Designing a minibinder for PrtN

The target is the pyocin activator protein PrtN from Acinetobacter.

Target sequence: MGMQLSTEDYLFMKYRALVVQLDDVCQDYYPHLTKKVVYERANKQEFPFPCFRLDGSQKSPYFVHISELAVMINKRHEMALKDYATFHR

Starting binder sequence: SLSPEERIRQAMYPAFVKLLEEPEYKDLEVTPELFARVFSVLLRRYRENGDPAVFDVDAIVELIKELIAQQ

The two are predicted to dock like this:
Amino acid sequence: MGMQLSTEDYLFMKYRALVVQLDDVCQDYYPHLTKKVVYERANKQEFPFPCFRLDGSQKSPYFVHISELAVMINKRHEMALKDYATFHR
Amino acid sequence: SLSPEERIRQAMYPAFVKLLEEPEYKDLEVTPELFARVFSVLLRRYRENGDPAVFDVDAIVELIKELIAQQ
């Protein structure tokens, strides 16, 4: 097949949305974190992608744009490729 | 600035979201094959005809419906 699908394309197909709740992202990619820890990290912007709320309420869930999730995934993959090359010289 | 390919992809996302909101299409699986086919048609129209509708979300929704019907 001739088309190159990006990480973002696959994330869109998975989540069926451009903006995804952080809870759903973490169930998939950070299953070891408790909900409390997830929200603490989001509040401090300690994830490797920006987390945001859609309004000013402190009770609102955090969201992630799939483009930023894709950037993080691609960056981590790139880092792993460098490590792999180092150990297999 | 965004390339035409990236502008098309950026328009395809909201087009699929809008389509999935329709009752007839709410269970549609957006497969890599369907996604790639839609992209290929839009890119061909842009490159061959300069068709500005390739960036229009509503026009893309109608194209997706046509391609699904051709099955």
């Amino acid at each position: 097949m001739g088309m190159q699908l990006s990480t973002e394309d696959y994330l869109f197909m998975k989540y069926r949305a451009l903006v995804v709740q952080l809870d759903d992202v973490c169930q998939d990619y950070y299953p070891h974190l408790t909900k409390k820890v997830v929200y603490e990290r989001a509040n401090k912007q300690e994830f490797p992608f920006p987390c945001f709320r859609l309004d000013g309420s402190q009770k609102s869930p955090y969201f992630v744009h799939i483009s930023e999730l894709a950037v993080m995934i691609n960056k981590r993959h790139e880092m792993a490729l460098k490590d792999y090359a180092t150990f297999h010289r | 600035s965004l390339s035409p390919e990236e502008r098309i992809r950026q328009a395809m996302y909201p087009a699929f979201v809008k389509l999935l909101e329709e009752p007839e299409y709410k269970d549609l699986e957006v497969t890599p094959e369907l996604f790639a086919r839609v992209f290929s048609v839009l890119l061909r129209r842009y490159r061959e005809n300069g068709d500005p509708a390739v960036f229009d979300v509503d026009a893309i929704v109608e194209l997706i419906k046509e391609l699904i019907a051709q099955q």

Every structure and every effect on binding described here is computed, not measured.

Should we worry that F35K might wreck binding? Yes, binding is predicted to be far worse. In the binder's second helix, Phe35 lies against the target's Met3, Leu5, Asp9 and Met13. With lysine there, the binder cannot be placed reliably on the target. A charge probably suits this largely greasy patch poorly, despite the nearby aspartate.

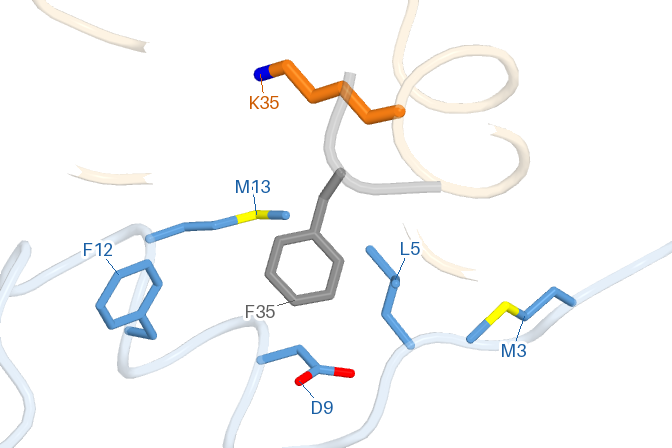
F35K beside target Met3, Leu5, Asp9 and Met13, with the old side chain gray, the new one orange and target residues blue. In every panel, a dashed line is a polar contact in that particular model; the text follows the consensus of the predictions, so the two can differ.

Does V17L disrupt the binder's association with the target? No, association is predicted to improve. Val17, in the binder's first helix, touches the target's Phe12. Leucine keeps that contact and also reaches target Leu18, suggesting that its extra carbon fills out a hydrophobic cluster. This candidate becomes the running best.

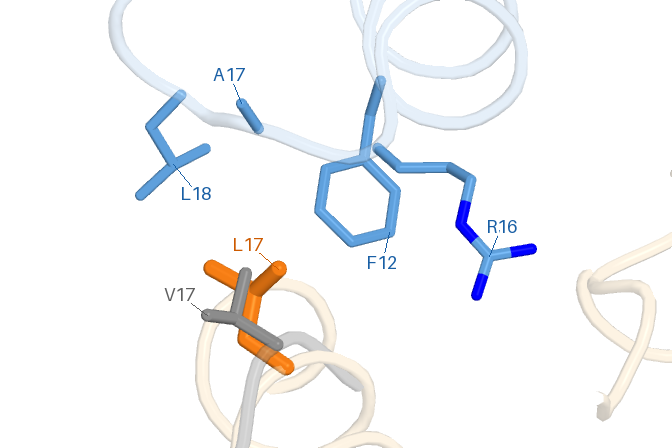
V17L with target Phe12, Arg16, Ala17 and Leu18.

Will the target be bound less tightly after Y13R? Yes, far less tightly, according to the prediction. The binder's first-helix Tyr13 rests against target Glu8, Asp9, Phe12 and Leu18, and hydrogen-bonds to Asp9's side chain and backbone. Arginine yields no trustworthy complex. Although its charge complements the acids, it apparently cannot replace the ring and hydroxyl.

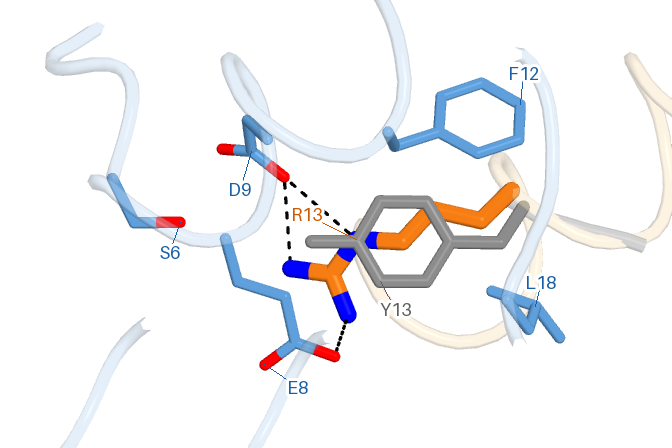
Y13R with target Glu8, Asp9, Phe12 and Leu18.

Is there reason to fear that F35K with F39L spoils binding? Yes, predicted binding is far worse. In the running best, binder Phe35 contacts target Leu5 and Asp9, while binder Phe39 covers target Met3. The candidate has no dependable placement. Lysine did similar damage alone, so F39L need not be responsible.

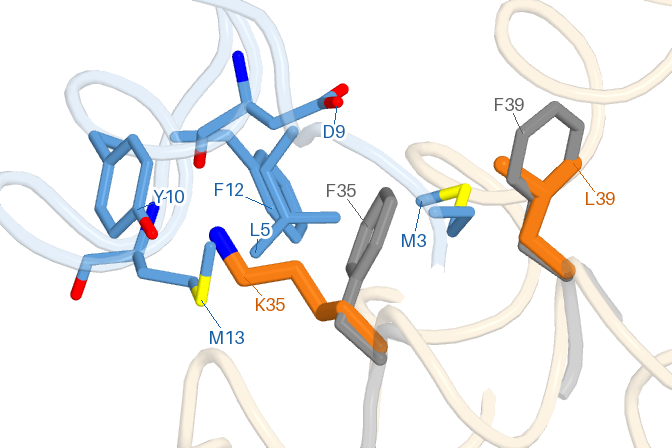
F35K and F39L overlaid on the earlier design's pose, with target Met3, Leu5 and Asp9.

Do Q10H and L20D disrupt association? No, predicted association is about the same. In the binder's first helix, His10 hydrogen-bonds to target Glu8, which Gln10 only grazed. Asp20 keeps leucine's contact with target Arg16 and adds a salt bridge, and binder Val30 also meets that arginine. Losses may offset these gains: binder Leu17 leaves target Leu18, and binder Lys26 loses its backbone hydrogen bond to Arg16. Neither mutation is kept.

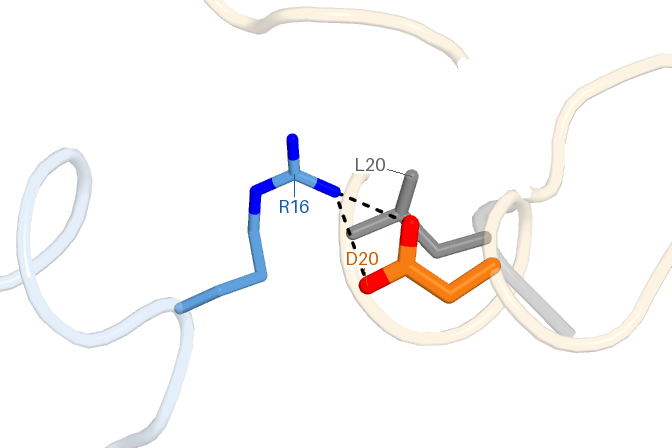
L20D with target Arg16.

Will the target be held less tightly after L17A and R44Q? Yes, a weaker hold is expected. Binder Ala17 still touches target Phe12 but falls short of Leu18. Binder position 44, in the second helix, makes no lasting target contact either way, so the shortening at 17 is the likelier cause.

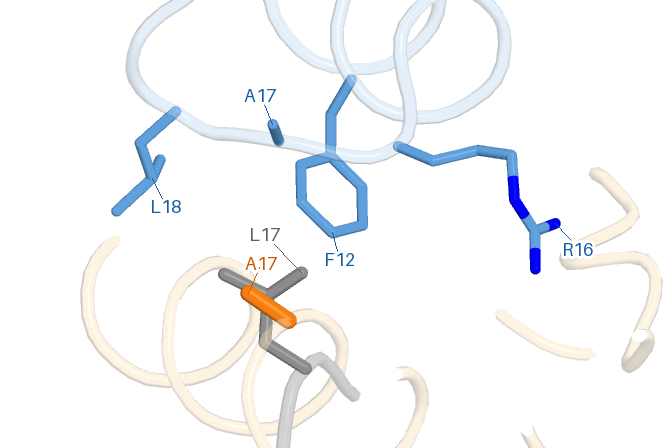
L17A with target Phe12, Arg16, Ala17 and Leu18.

Should we worry that F35H might ruin binding? Yes, binding is predicted to worsen greatly. Binder Phe35 sits against target Leu5 and Asp9, whereas histidine leaves the bound arrangement uncertain. Aromaticity alone seems insufficient when the ring is smaller and more polar.

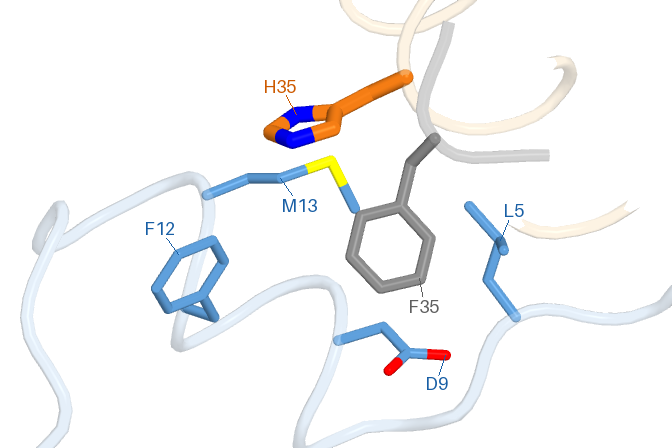
F35H overlaid on the earlier design's pose, with target Leu5, Asp9, Phe12 and Met13.

Do Y13R and I60V disturb association? Yes, modelled association is severely disrupted. No reliable complex emerges, as with Y13R alone. Ile60, in the binder's third helix, has no persistent target contact, so losing the tyrosine's fit around target Asp9 probably explains the result.

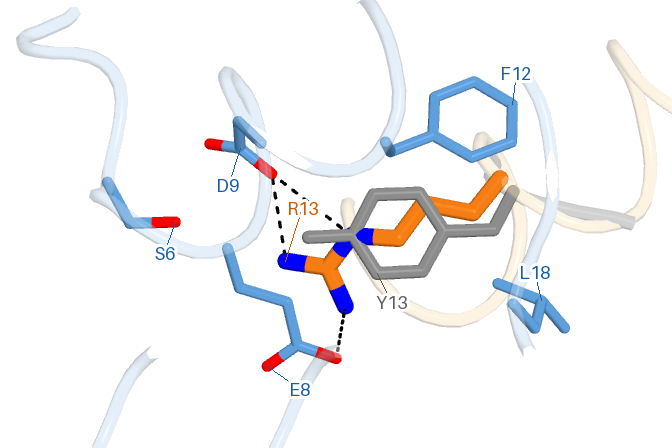
Y13R with target Ser6, Glu8, Asp9, Phe12 and Leu18.

Will Y13F and F35D loosen the hold on the target? Yes, the predicted hold is far looser. Binder position 13 loses the hydroxyl available for hydrogen bonding to target Asp9, while position 35 trades a ring touching that aspartate for a like charge. Either could hurt, and with no credible bound structure their effects cannot be separated.

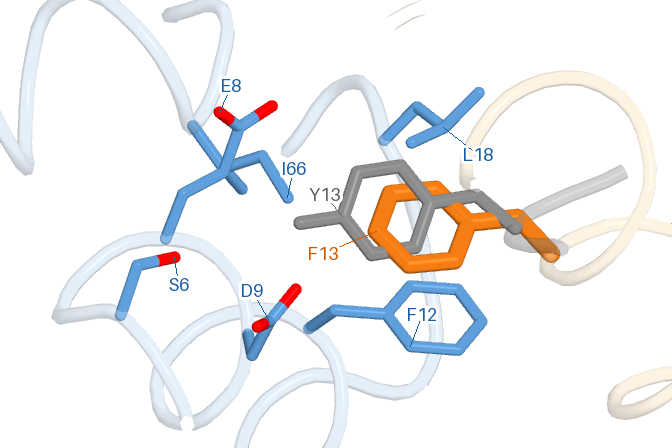
Y13F with target Glu8, Asp9, Phe12 and Leu18.

Are E6K, F16V and F35V together cause for concern? Yes, binding is predicted to worsen. Binder Lys6 turns a like-charge pairing with target Glu8 into a salt bridge. Binder Val16 retains contact with target Phe12, and Val35 meets target Asp9 and Met13 but not Leu5. Elsewhere the binder gains contacts with target Ser6 and Leu5 while shedding some with Leu18 and Arg16. Losing the large rings plausibly outweighs the better charge match.

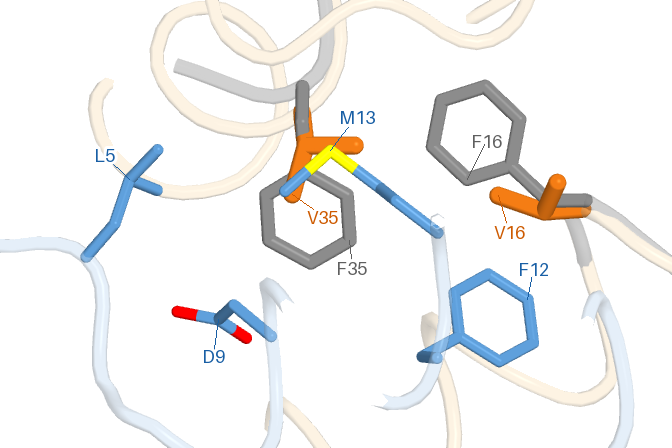
F35V and F16V with target Leu5, Asp9, Phe12 and Met13.

Does R9M disrupt association? Yes, the prediction shows a large disruption. Arg9, in the binder's first helix, lies against target Asp9 and forms a salt bridge with it. Uncharged methionine contacts target Met3 instead, and binder Phe35 shifts from target Asp9 to Phe12. The salt bridge appears to anchor this part of the interface.

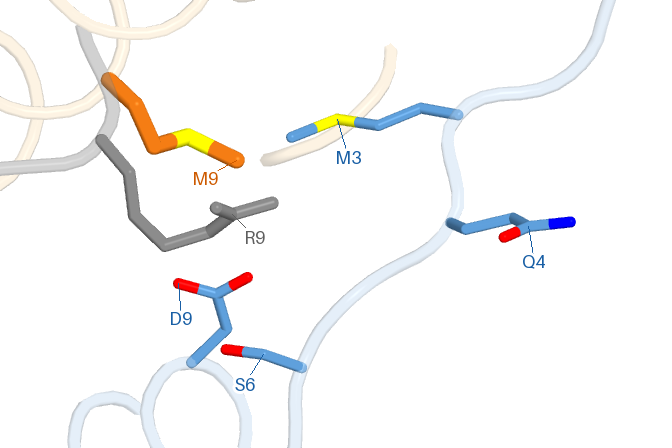
R9M with target Met3, Gln4, Ser6 and Asp9.

Will the target be bound less tightly after L20F, A36Q and F39Q? No, it is predicted to be bound more tightly. Binder Phe20 preserves contact with target Arg16. Where binder Ala36 only brushed the target, Gln36 hydrogen-bonds to the backbone of Met3 and leans on Leu5. Binder Gln39 gives up most of phenylalanine's contact with Met3, but binder Leu43 now reaches it. The new hydrogen bond may help, though no mutation is tested alone. All three join V17L in the running best.

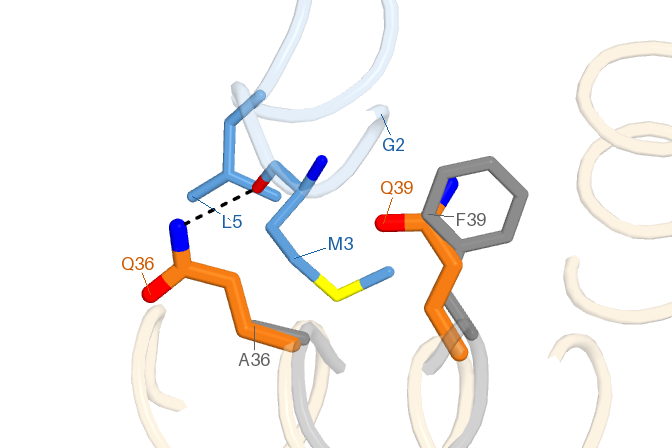
A36Q and F39Q with target Gly2, Met3 and Leu5.

Should we worry about combining F20W, L28Q and S40F? No, predicted binding hardly changes. Binder Trp20 touches target Phe12 as well as Arg16, and binder Phe40 reaches target Met1, whereas serine only skimmed Met3. In the binder's loop, Gln28 loses the backbone hydrogen bond that leucine made to Arg16. Gains and losses may cancel, and the running best stands.

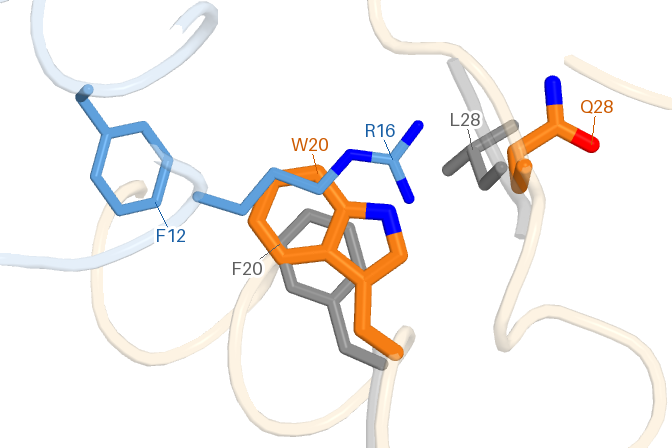
F20W and L28Q with target Phe12 and Arg16.

Do F20Q and Q39Y disrupt association? Yes, it is predicted to weaken. Binder Gln20 lets go of target Arg16, as do the backbones of binder Lys26 and Leu28. Binder Tyr39 and Phe35 settle against target Met3 while binder Leu43 leaves it. The unravelling around Arg16 is the likelier cause, although the mutations are not separated.

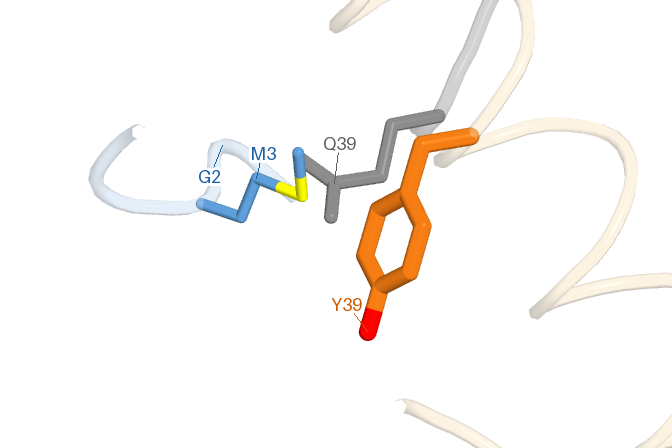
Q39Y with target Gly2 and Met3.

Will the target be held less tightly after V30I? No, about equally tightly in the prediction. In the binder's loop, Val30 touches target Met13, and isoleucine reaches Phe12 too. The added hydrophobic contact brings no clear benefit, and the mutation is not kept.

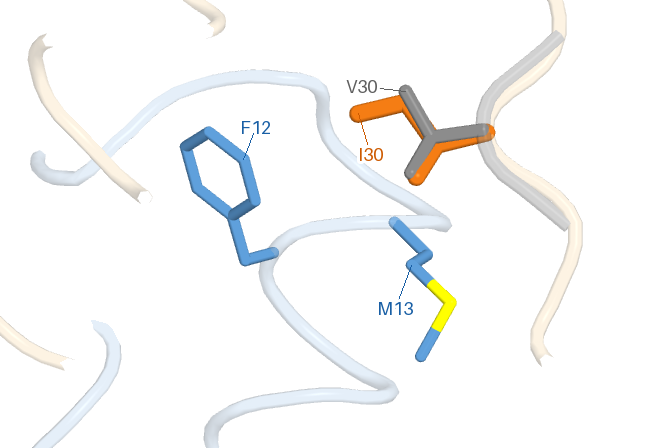
V30I with target Phe12 and Met13.

Is there reason to fear that Q39L harms binding? No, it seems to leave predicted binding alone. Leucine sits more fully against target Met3 than glutamine does. Meanwhile, binder Arg9 gains a hydrogen bond to the backbone of target Gln4 but loses close packing with Asp9, and binder Pro32 leaves target Leu5. Position 39 looks tolerant, and glutamine stays.

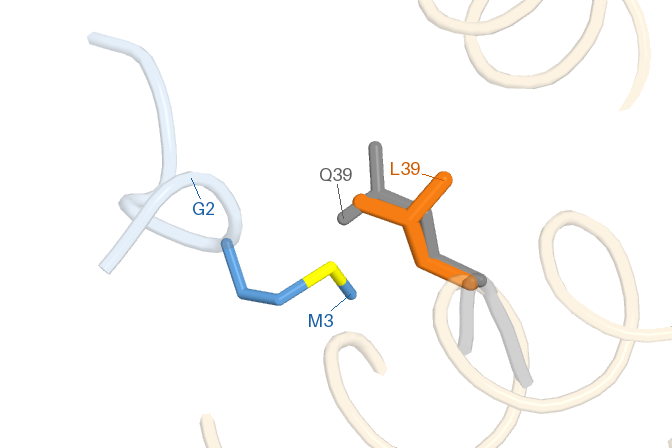
Q39L with target Gly2 and Met3.

Do T31I and P32I disturb association? Yes, modelled association is weaker. Binder Ile31 meets target Met13 more fully than threonine did, and Ile32 keeps proline's contacts with target Leu5, Tyr10 and Met13. Binder Phe20 gains target Phe12. However, binder Leu28 trades its backbone hydrogen bond to target Arg16 for contact with Met13, which binder Val30 loses. Rigid proline at the start of the second helix may help shape the preceding loop, but either mutation could be responsible.

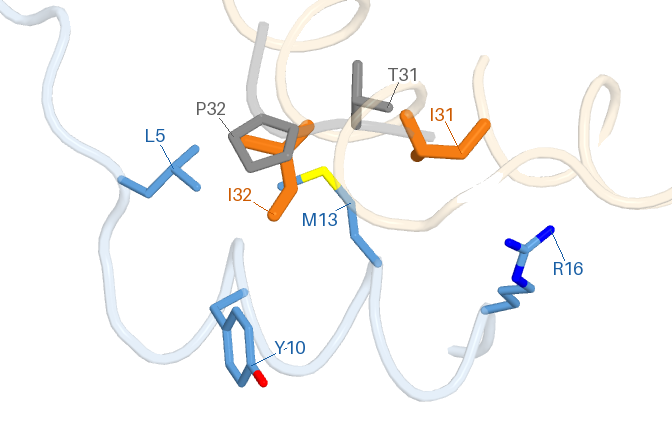
P32I and T31I with target Leu5, Tyr10, Met13 and Arg16.

Will the target be bound less tightly after R7Q and P14A? No, tighter binding is predicted. Neither position in the binder's first helix makes sustained target contact before or after, so contacts do not explain the gain. Replacing proline with helix-friendly alanine might steady the helix, but that is conjecture. Both mutations enter the running best.

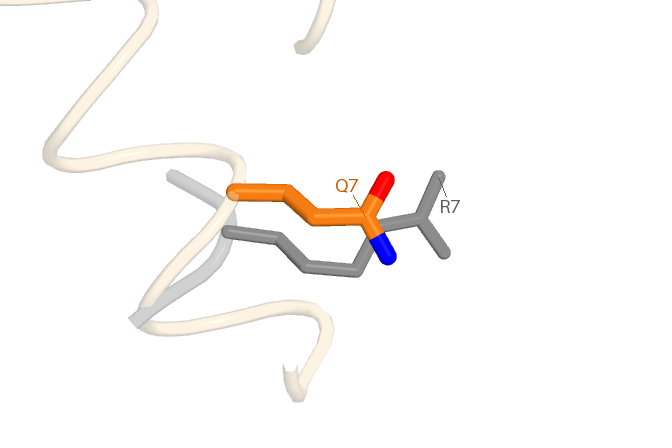
R7Q, with no target residue near enough to be drawn.

Should we worry that K26R might wreck binding? No, predicted binding is essentially unchanged. Both lysine and arginine at this binder loop position hydrogen-bond to target Arg16 through their backbone, which probably explains why the swap matters little. Lysine stays.

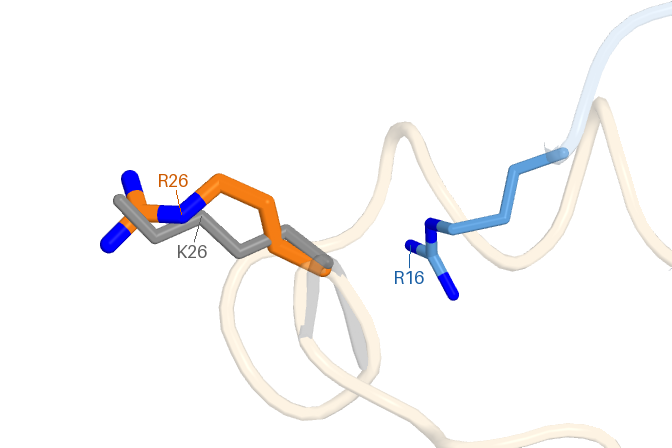
K26R with target Arg16.

The overall best design carries R7Q, P14A, V17L, L20F, A36Q and F39Q. It is predicted to bind far better than the starting design, with a confidently modelled interface.

Final binder sequence: SLSPEEQIRQAMYAAFLKLFEEPEYKDLEVTPELFQRVQSVLLRRYRENGDPAVFDVDAIVELIKELIAQQ

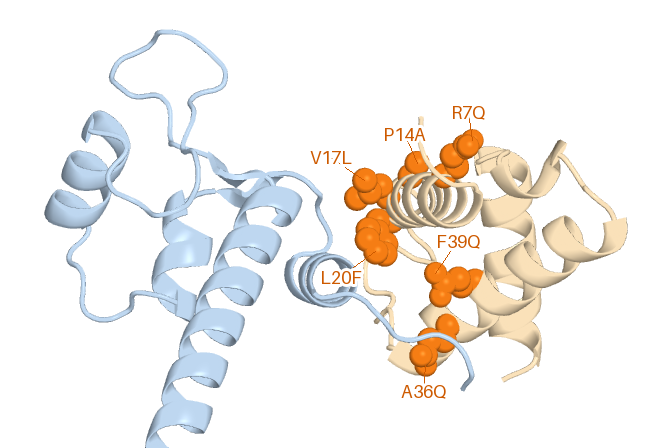
The whole final complex, with the target pale blue, the binder pale orange and side chains that differ from the start as orange spheres.

The predictions favor a binder that pairs polar recognition of target Asp9 with hydrophobic cover around it. The most sensitive binder positions are Arg9, whose positive charge meets target Glu8 and Asp9; Tyr13, which offers a ring and hydrogen bonding; and Phe35, a large nonpolar ring against target Leu5, Asp9 and Met13. Binder Phe16 and Leu17 cover target Phe12, with leucine long enough to reach Leu18.

Around this core, the favored design holds target Arg16 with a bulky side chain at binder position 20 and the loop backbone at 26 and 28. It keeps binder Pro32, and meets target Met3 with binder Gln36, Leu43 and the more forgiving position 39. The predictions argue against methionine at 9, arginine at 13, and charged or polar residues at 35. Less directly, from combined mutations, they also discourage shrinking the side chains at 16, 17 or 35, placing glutamine at 20, and putting isoleucines at 31 and 32.